# Antibody Fv variants against a DUF3303 domain-containing protein

The target was a DUF3303 domain-containing protein from the TACK group.

Target sequence: MPTYIYFVLYKLKELSPEEEERARNEWEKITEEWPPEVRLIGVYDHAWGTEYNGIMVLESESMDSFTRFWKWFRDKVRWYVPETRTIIATKR

Starting Fv, with VH and VL each numbered sequentially: VH: QVQLVQSGAEVKKPGSSVKVSCKASGYNFIFYPMHWVRQAPGQGLEWIGVINPNNGETAYNQKFKGRATITADKSTSTAYMELSSLRSEDTAVYYCAREPPLPFFTYYYVDVWGQGTLVTVSS VL: QIQLTQSPSSLSASVGDRVTITCSASSSVEYIYWYQQKPGKAPKAWIYKTSRLLSGVPSRFSGSGSGTDYTLTISSLQPEDFATYYCQQYSNGPFTFGGGTKVEIK

None of these binders was made or assayed, so every structure and binding effect described is a prediction.

1. VH Y107E left predicted binding essentially unchanged. In CDR-H3, the tyrosine had hydrogen-bonded to target E20. The glutamate formed a salt bridge with target R24 but also brought its negative charge close to E20, so attraction and repulsion may have cancelled. The starting design remained the incumbent, the best so far and the basis for the next candidate.

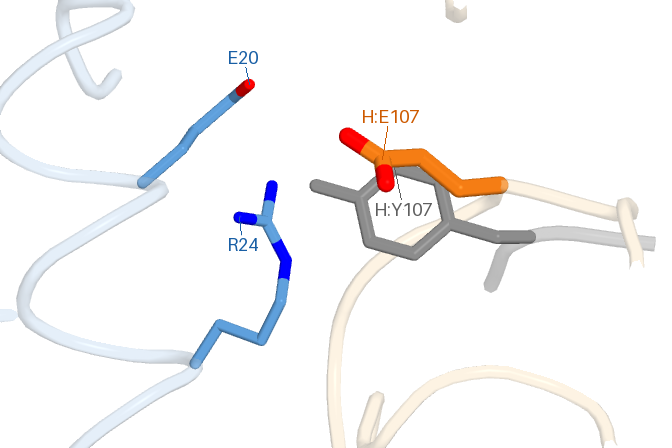
VH Y107E beside target E20 and R24, with the old side chain gray, the new one orange and target residues blue. Throughout, dashed lines are the polar contacts of just the one model drawn; the discussion ignores those that don't recur across predictions.

2. VH P103G+T106K was predicted to be strongly advantageous. The lysine kept the threonine's packing against target D45 and added a salt bridge to it. Glycine gave up most of the proline's contact with target W27, yet W27 gained a hydrogen bond with the VH L102 backbone and packing from VH F104. A salt bridge between VH R98 and target E28 was lost. Charge pairing and a more flexible CDR-H3 could both have helped, though their shares could not be separated. This candidate became the incumbent.

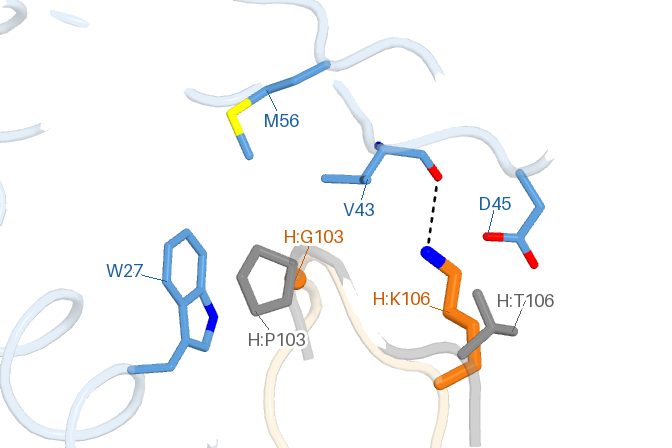
VH P103G+T106K with target W27, V43, D45 and M56.

3. With VH N54W+F105K, predicted binding was reduced. In CDR-H2, tryptophan replaced a hydrogen bond to the backbone of target L40 with packing against I41. VH F105 had rested against target L12, L15 and Y80, whereas lysine reached only L15. A charged side chain seemed a poor match for that hydrophobic patch, although the lost hydrogen bond could also have mattered. Neither edit was kept.

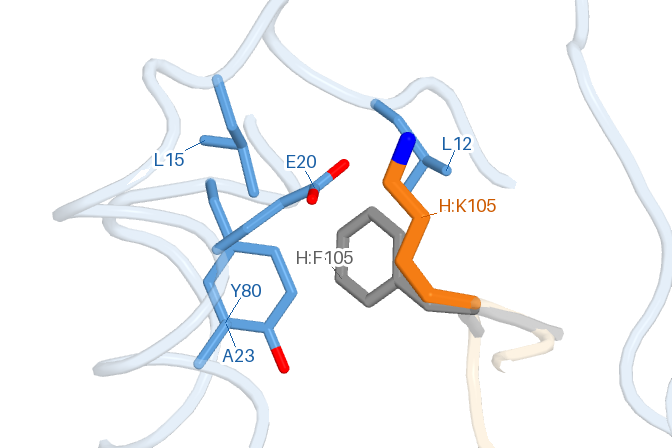
VH F105K among target L12, L15, E20, A23 and Y80.

4. VH K106H+Y107D was predicted to be tolerated, with no clear gain. Histidine lost both the packing and the salt bridge with target D45. Next door, aspartate paired with target R24, against which the tyrosine had been packing, and VH F105 picked up contacts with target A23 and R24. The new interactions may have offset the lost ones. The incumbent stayed.

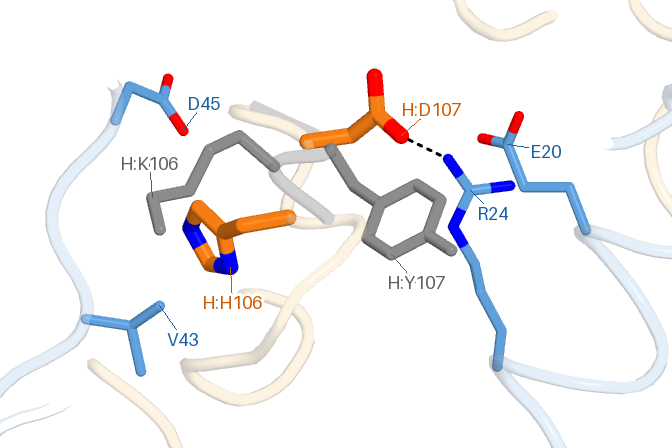
VH K106H+Y107D with target E20, R24, V43 and D45.

5. The predicted effect of VH F104I+Y107N was negative. VH F104 had occupied a hydrophobic pocket formed by target Y10, L12, W27, M56, F73, V77, Y80 and V81. The smaller, branched isoleucine retained only Y10, L12 and M56. Since the asparagine still lay against target R24, an underfilled pocket was the likelier explanation. Both edits were dropped.

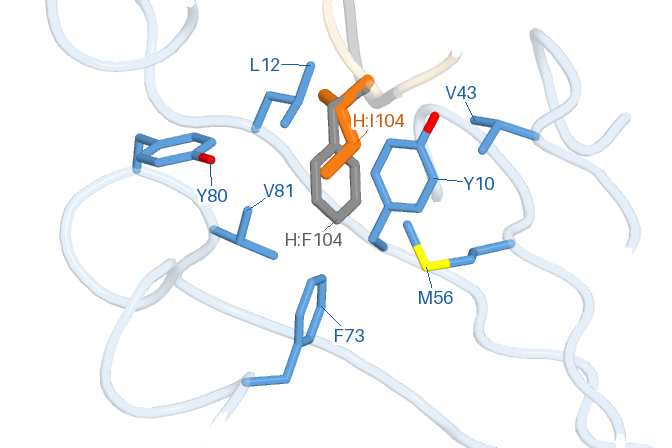
VH F104I among target Y10, L12, V43, M56, F73, Y80 and V81.

6. VH Y107A was computed to be neutral. Alanine made no lasting contact where the tyrosine had leaned on target R24, while VH F105 gained packing against target A23 and R24. Trimming a residue to alanine shows how much its side chain contributes, and this ring appeared dispensable, perhaps because its neighbor compensated. The incumbent kept its tyrosine.

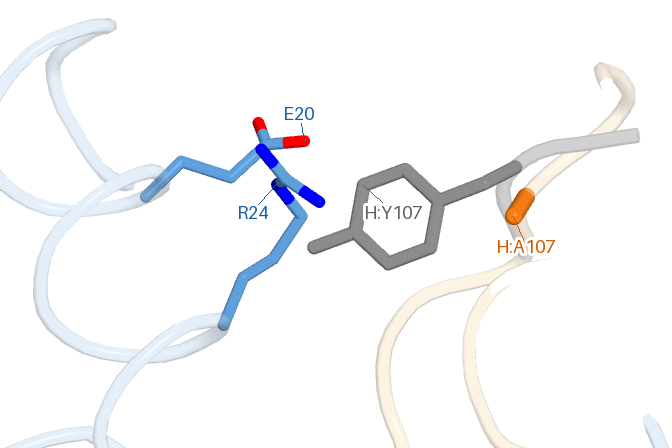
VH Y107A near target E20 and R24.

7. VH Y32N+G103E+F104Q+D111W was predicted to be severely damaging. Glutamine put a polar amide into the hydrophobic pocket and lost target F73, V77, Y80 and V81. Replacing VH D111 removed a salt bridge to target R24. The new glutamate lay against target V43, but the links from VH L102 to target W27 and from VH K106 to the charge of D45 disappeared. VH Y32 had made only glancing contact. Several CDR-H3 losses probably added up, and the candidate was set aside.

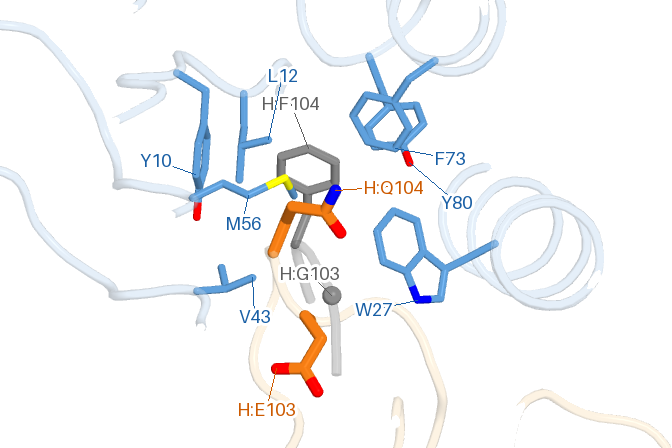
VH G103E+F104Q with target Y10, L12, W27, V43, M56, F73 and Y80.

8. VH N28S+F104L was computed to be unfavorable. In CDR-H1, serine preserved the hydrogen bond to the backbone of target T31 and added packing there. Leucine reached only target Y10, L12 and W27, and the salt bridge from VH K106 to target D45 was lost. As with isoleucine, hydrophobic character alone seemed unable to replace a broad aromatic ring. The incumbent held.

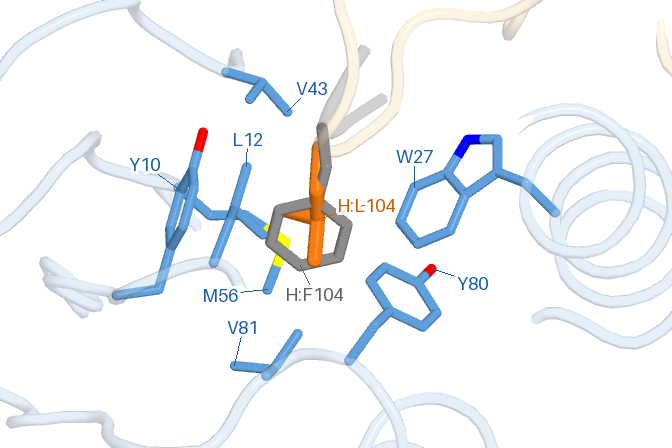
VH F104L among target Y10, L12, W27, V43, M56, Y80 and V81.

9. Predicted binding was reduced by VH P33A+G103A+Y107F+D111G. Phenylalanine still lay against target R24, and VH A103 packed against target W27, but glycine at VH 111 abolished the salt bridge to R24. VH 33 had no persistent target contact in either form. The missing bridge was one plausible cause and altered loop geometry another, since three edits added or removed a proline or glycine. None was carried forward.

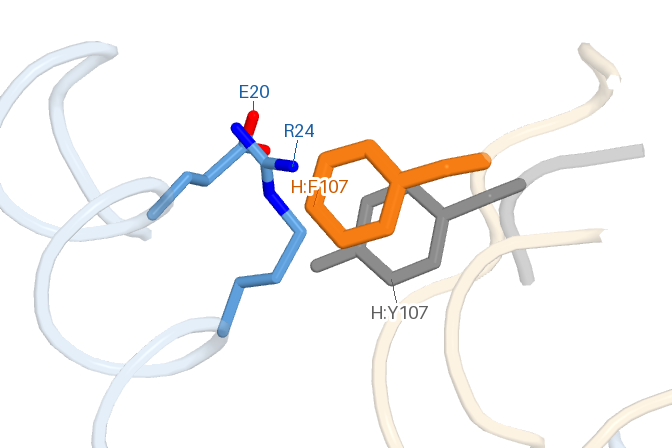
VH Y107F beside target E20 and R24.

10. VH G103D+K106S with VL Y48N+S55P had a negative predicted effect. Aspartate paired with target R24 and packed against W27, while serine offered target D45 a hydrogen bond in place of a salt bridge. The two new VL residues only grazed the target, and VL K49 lost its bridge to target E20. The two lost charge pairs may have outweighed the new one. The incumbent was retained.

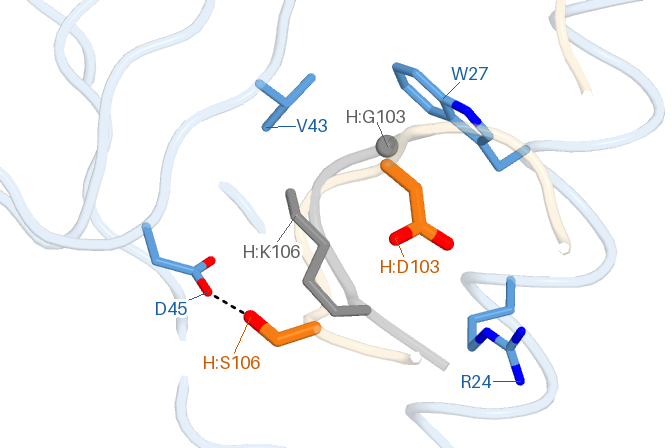
VH G103D+K106S with target R24, W27, V43 and D45.

11. VL L54E improved predicted binding. This CDR-L2 leucine had made no sustained contact, and the glutamate only brushed target R24. Elsewhere, VH Y109 gained packing against R24, and VH Y107 a hydrogen bond to target E20. Because opposite charges attract even without close contact, an acid near the arginine may have helped, though the direct contact alone explained little. The edit joined the incumbent.

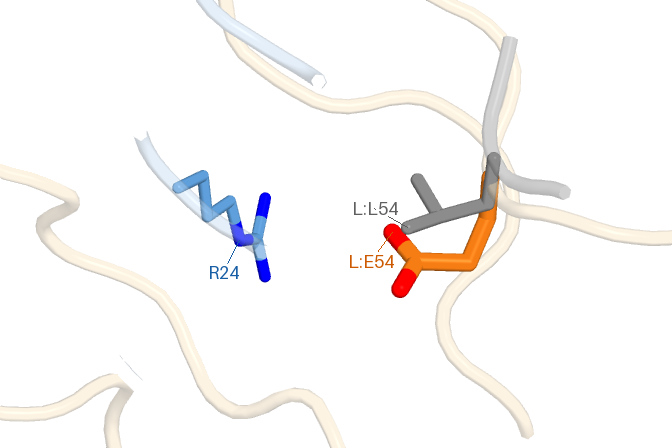
VL L54E near target R24.

12. VH F31I+P101L+F105M with VL K49V was computed to be highly unfavorable. Valine removed the salt bridge to target E20. Methionine lost target L12 and Y80 while gaining A23, and neighboring VH F104 lost W27 and Y80. Leucine at VH 101 gave up packing against target E28 and took over the backbone hydrogen bond to W27 from VH L102. Isoleucine at VH 31 kept the same partners as phenylalanine. A disturbed CDR-H3 and the missing charge pair were both plausible causes, and all four edits were discarded.

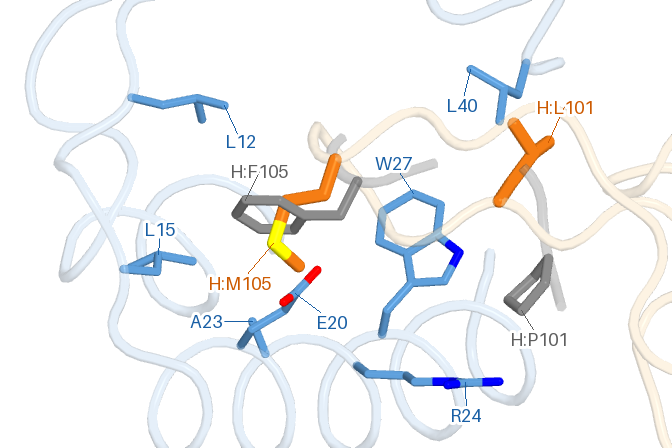
VH P101L+F105M with target L12, L15, E20, A23, R24, W27 and L40.

13. For VH N52D+E99Q+L102I with VL R52V, the predicted effect was positive. Isoleucine kept the backbone hydrogen bond to target W27 and added hydrophobic packing against L40. VH 52 and 99 had no stable target contact before or after, while VL R52V gave up packing against target P17 and a salt bridge to E20. The L40 contact was the visible gain, but indirect effects of the other edits could not be excluded. All four entered the incumbent.

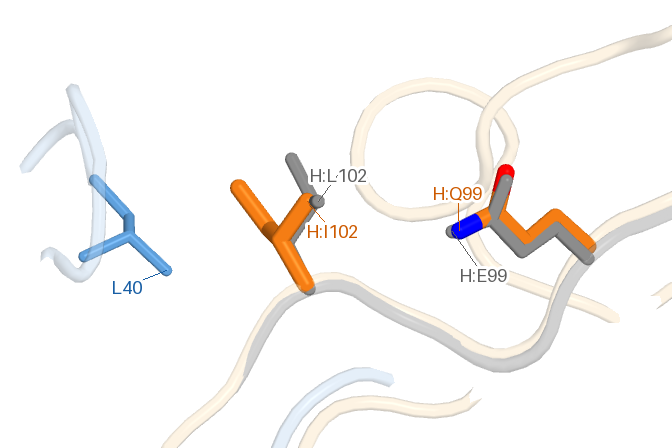
VH E99Q+L102I with target L40.

14. VH K106Y+Y109Q was predicted to be damaging. Tyrosine at VH 106 preserved the hydrogen bond that lysine made to the backbone of target V43, but lost the packing and salt bridge with D45. Glutamine scarcely reached target R24, which VH Y109 had both packed against and hydrogen-bonded. Either loss could have been responsible, and a new bridge from VL E54 to R24 apparently did not make up for them. The incumbent stood.

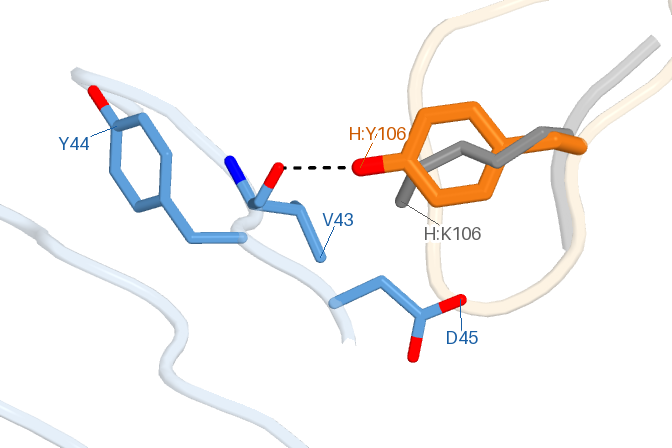
VH K106Y beside target V43, Y44 and D45.

15. Predicted binding was about the same with VH F104Y. Tyrosine contacted exactly the residues that phenylalanine had: target Y10, L12, W27, M56, F73, Y80 and V81. The pocket seemed to accommodate an added hydroxyl without rewarding it, consistent with the ring being the important feature. Phenylalanine stayed in the incumbent.

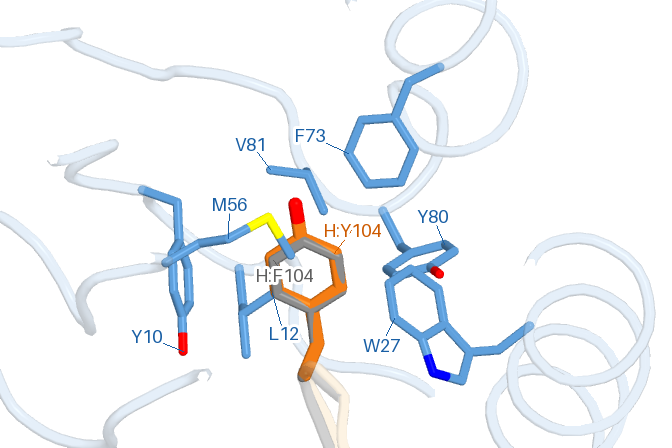
VH F104Y among target Y10, L12, W27, M56, F73, Y80 and V81.

16. VH F104M+K106F reduced predicted binding. Methionine reached much of the pocket, adding target V77, but missed the aromatic W27 and F73. Phenylalanine at VH 106 lay along target V43, Y44 and D45, with no charge to pair with the aspartate. General hydrophobic contact appeared a poor substitute for ring packing and a salt bridge, though the two edits were not separated. Neither was adopted.

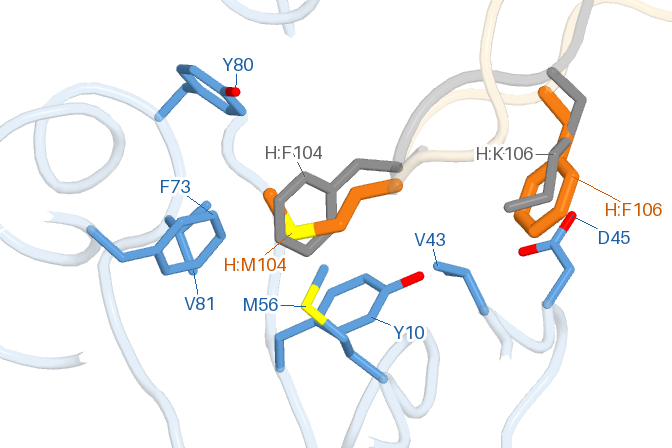
VH F104M+K106F with target Y10, V43, D45, M56, F73, Y80 and V81.

17. The predicted effect of VH G26M+F31N was strongly negative. In CDR-H1, VH F31 had covered target T31, W34 and L40. Asparagine engaged only T31, through packing and a hydrogen bond. The hydrogen bonds from VH N28 and N54 to the target backbone also vanished, suggesting that the ring had helped seat both CDR-H1 and CDR-H2. VH G26 had hardly met the target, but replacing a glycine could have strained the loop. The incumbent remained.

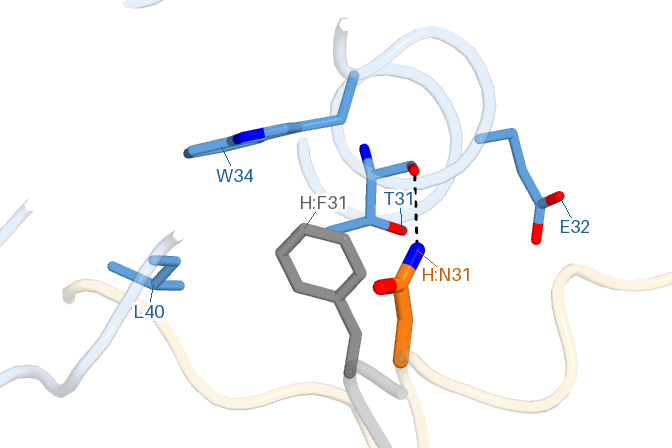
VH F31N with target T31, E32, W34 and L40.

18. VH F31Y+F104Y greatly reduced predicted binding. Tyrosine at VH 104 again filled the pocket, while tyrosine at VH 31 kept target T31 and W34 but lost L40. Because VH F104Y alone had been tolerated in the same incumbent, the result pointed to VH F31Y, by itself or in combination. Its hydroxyl may have fitted poorly against this hydrophobic surface, although the small change in contacts did not fully explain so large an effect. The edits were not kept.

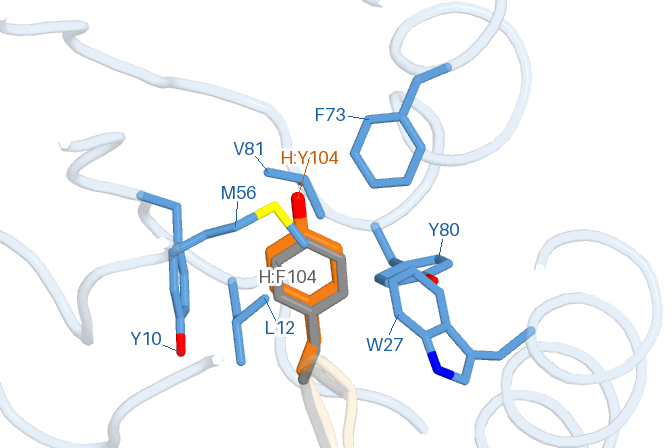
VH F104Y with target Y10, L12, W27, M56, F73, Y80 and V81.

Candidate 13 was the best overall, with predicted binding greatly improved over the start. It carried VH N52D+E99Q+L102I+P103G+T106K and VL R52V+L54E.

Final Fv: VH: QVQLVQSGAEVKKPGSSVKVSCKASGYNFIFYPMHWVRQAPGQGLEWIGVIDPNNGETAYNQKFKGRATITADKSTSTAYMELSSLRSEDTAVYYCARQPPIGFFKYYYVDVWGQGTLVTVSS VL: QIQLTQSPSSLSASVGDRVTITCSASSSVEYIYWYQQKPGKAPKAWIYKTSVLESGVPSRFSGSGSGTDYTLTISSLQPEDFATYYCQQYSNGPFTFGGGTKVEIK

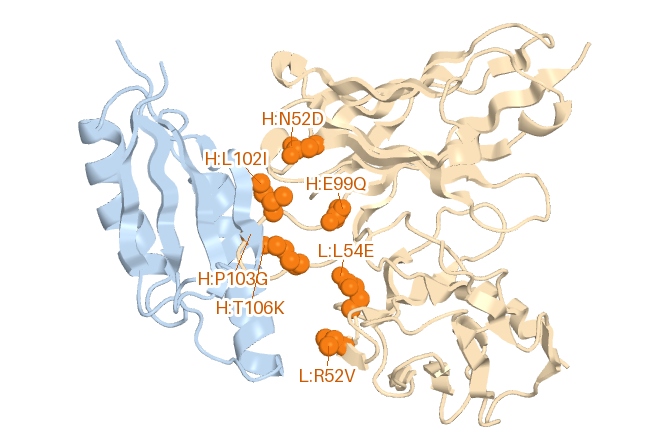
The whole final complex, with the target pale blue, the binder pale orange and side chains that differ from the start as orange spheres.

Against this target, the predictions favored an interface built on three aromatic side chains. At VH 104, phenylalanine or tyrosine suited the pocket around target Y10, W27, M56 and F73, whereas every candidate with isoleucine, leucine, methionine or glutamine there fared worse. At VH 31, phenylalanine was preferred against target W34 and L40, and even tyrosine appeared costly. Phenylalanine at VH 105 covered target L12, L15 and Y80, although its replacements were seen only alongside other edits.

Around this core, the predictions favored glycine at VH 103 together with lysine at VH 106 facing target D45, and isoleucine at VH 102 as part of a group of edits. They also favored an acid at VL 54 near target R24, and candidates that retained VH Y109 and D111 at that arginine and VL K49 opposite target E20. VH 107 was permissive, accepting alanine or an acid. The changes to avoid, by these predictions, were shrinking the aromatic anchors, replacing them with amides or charged groups, and removing salt bridges without a compensating gain.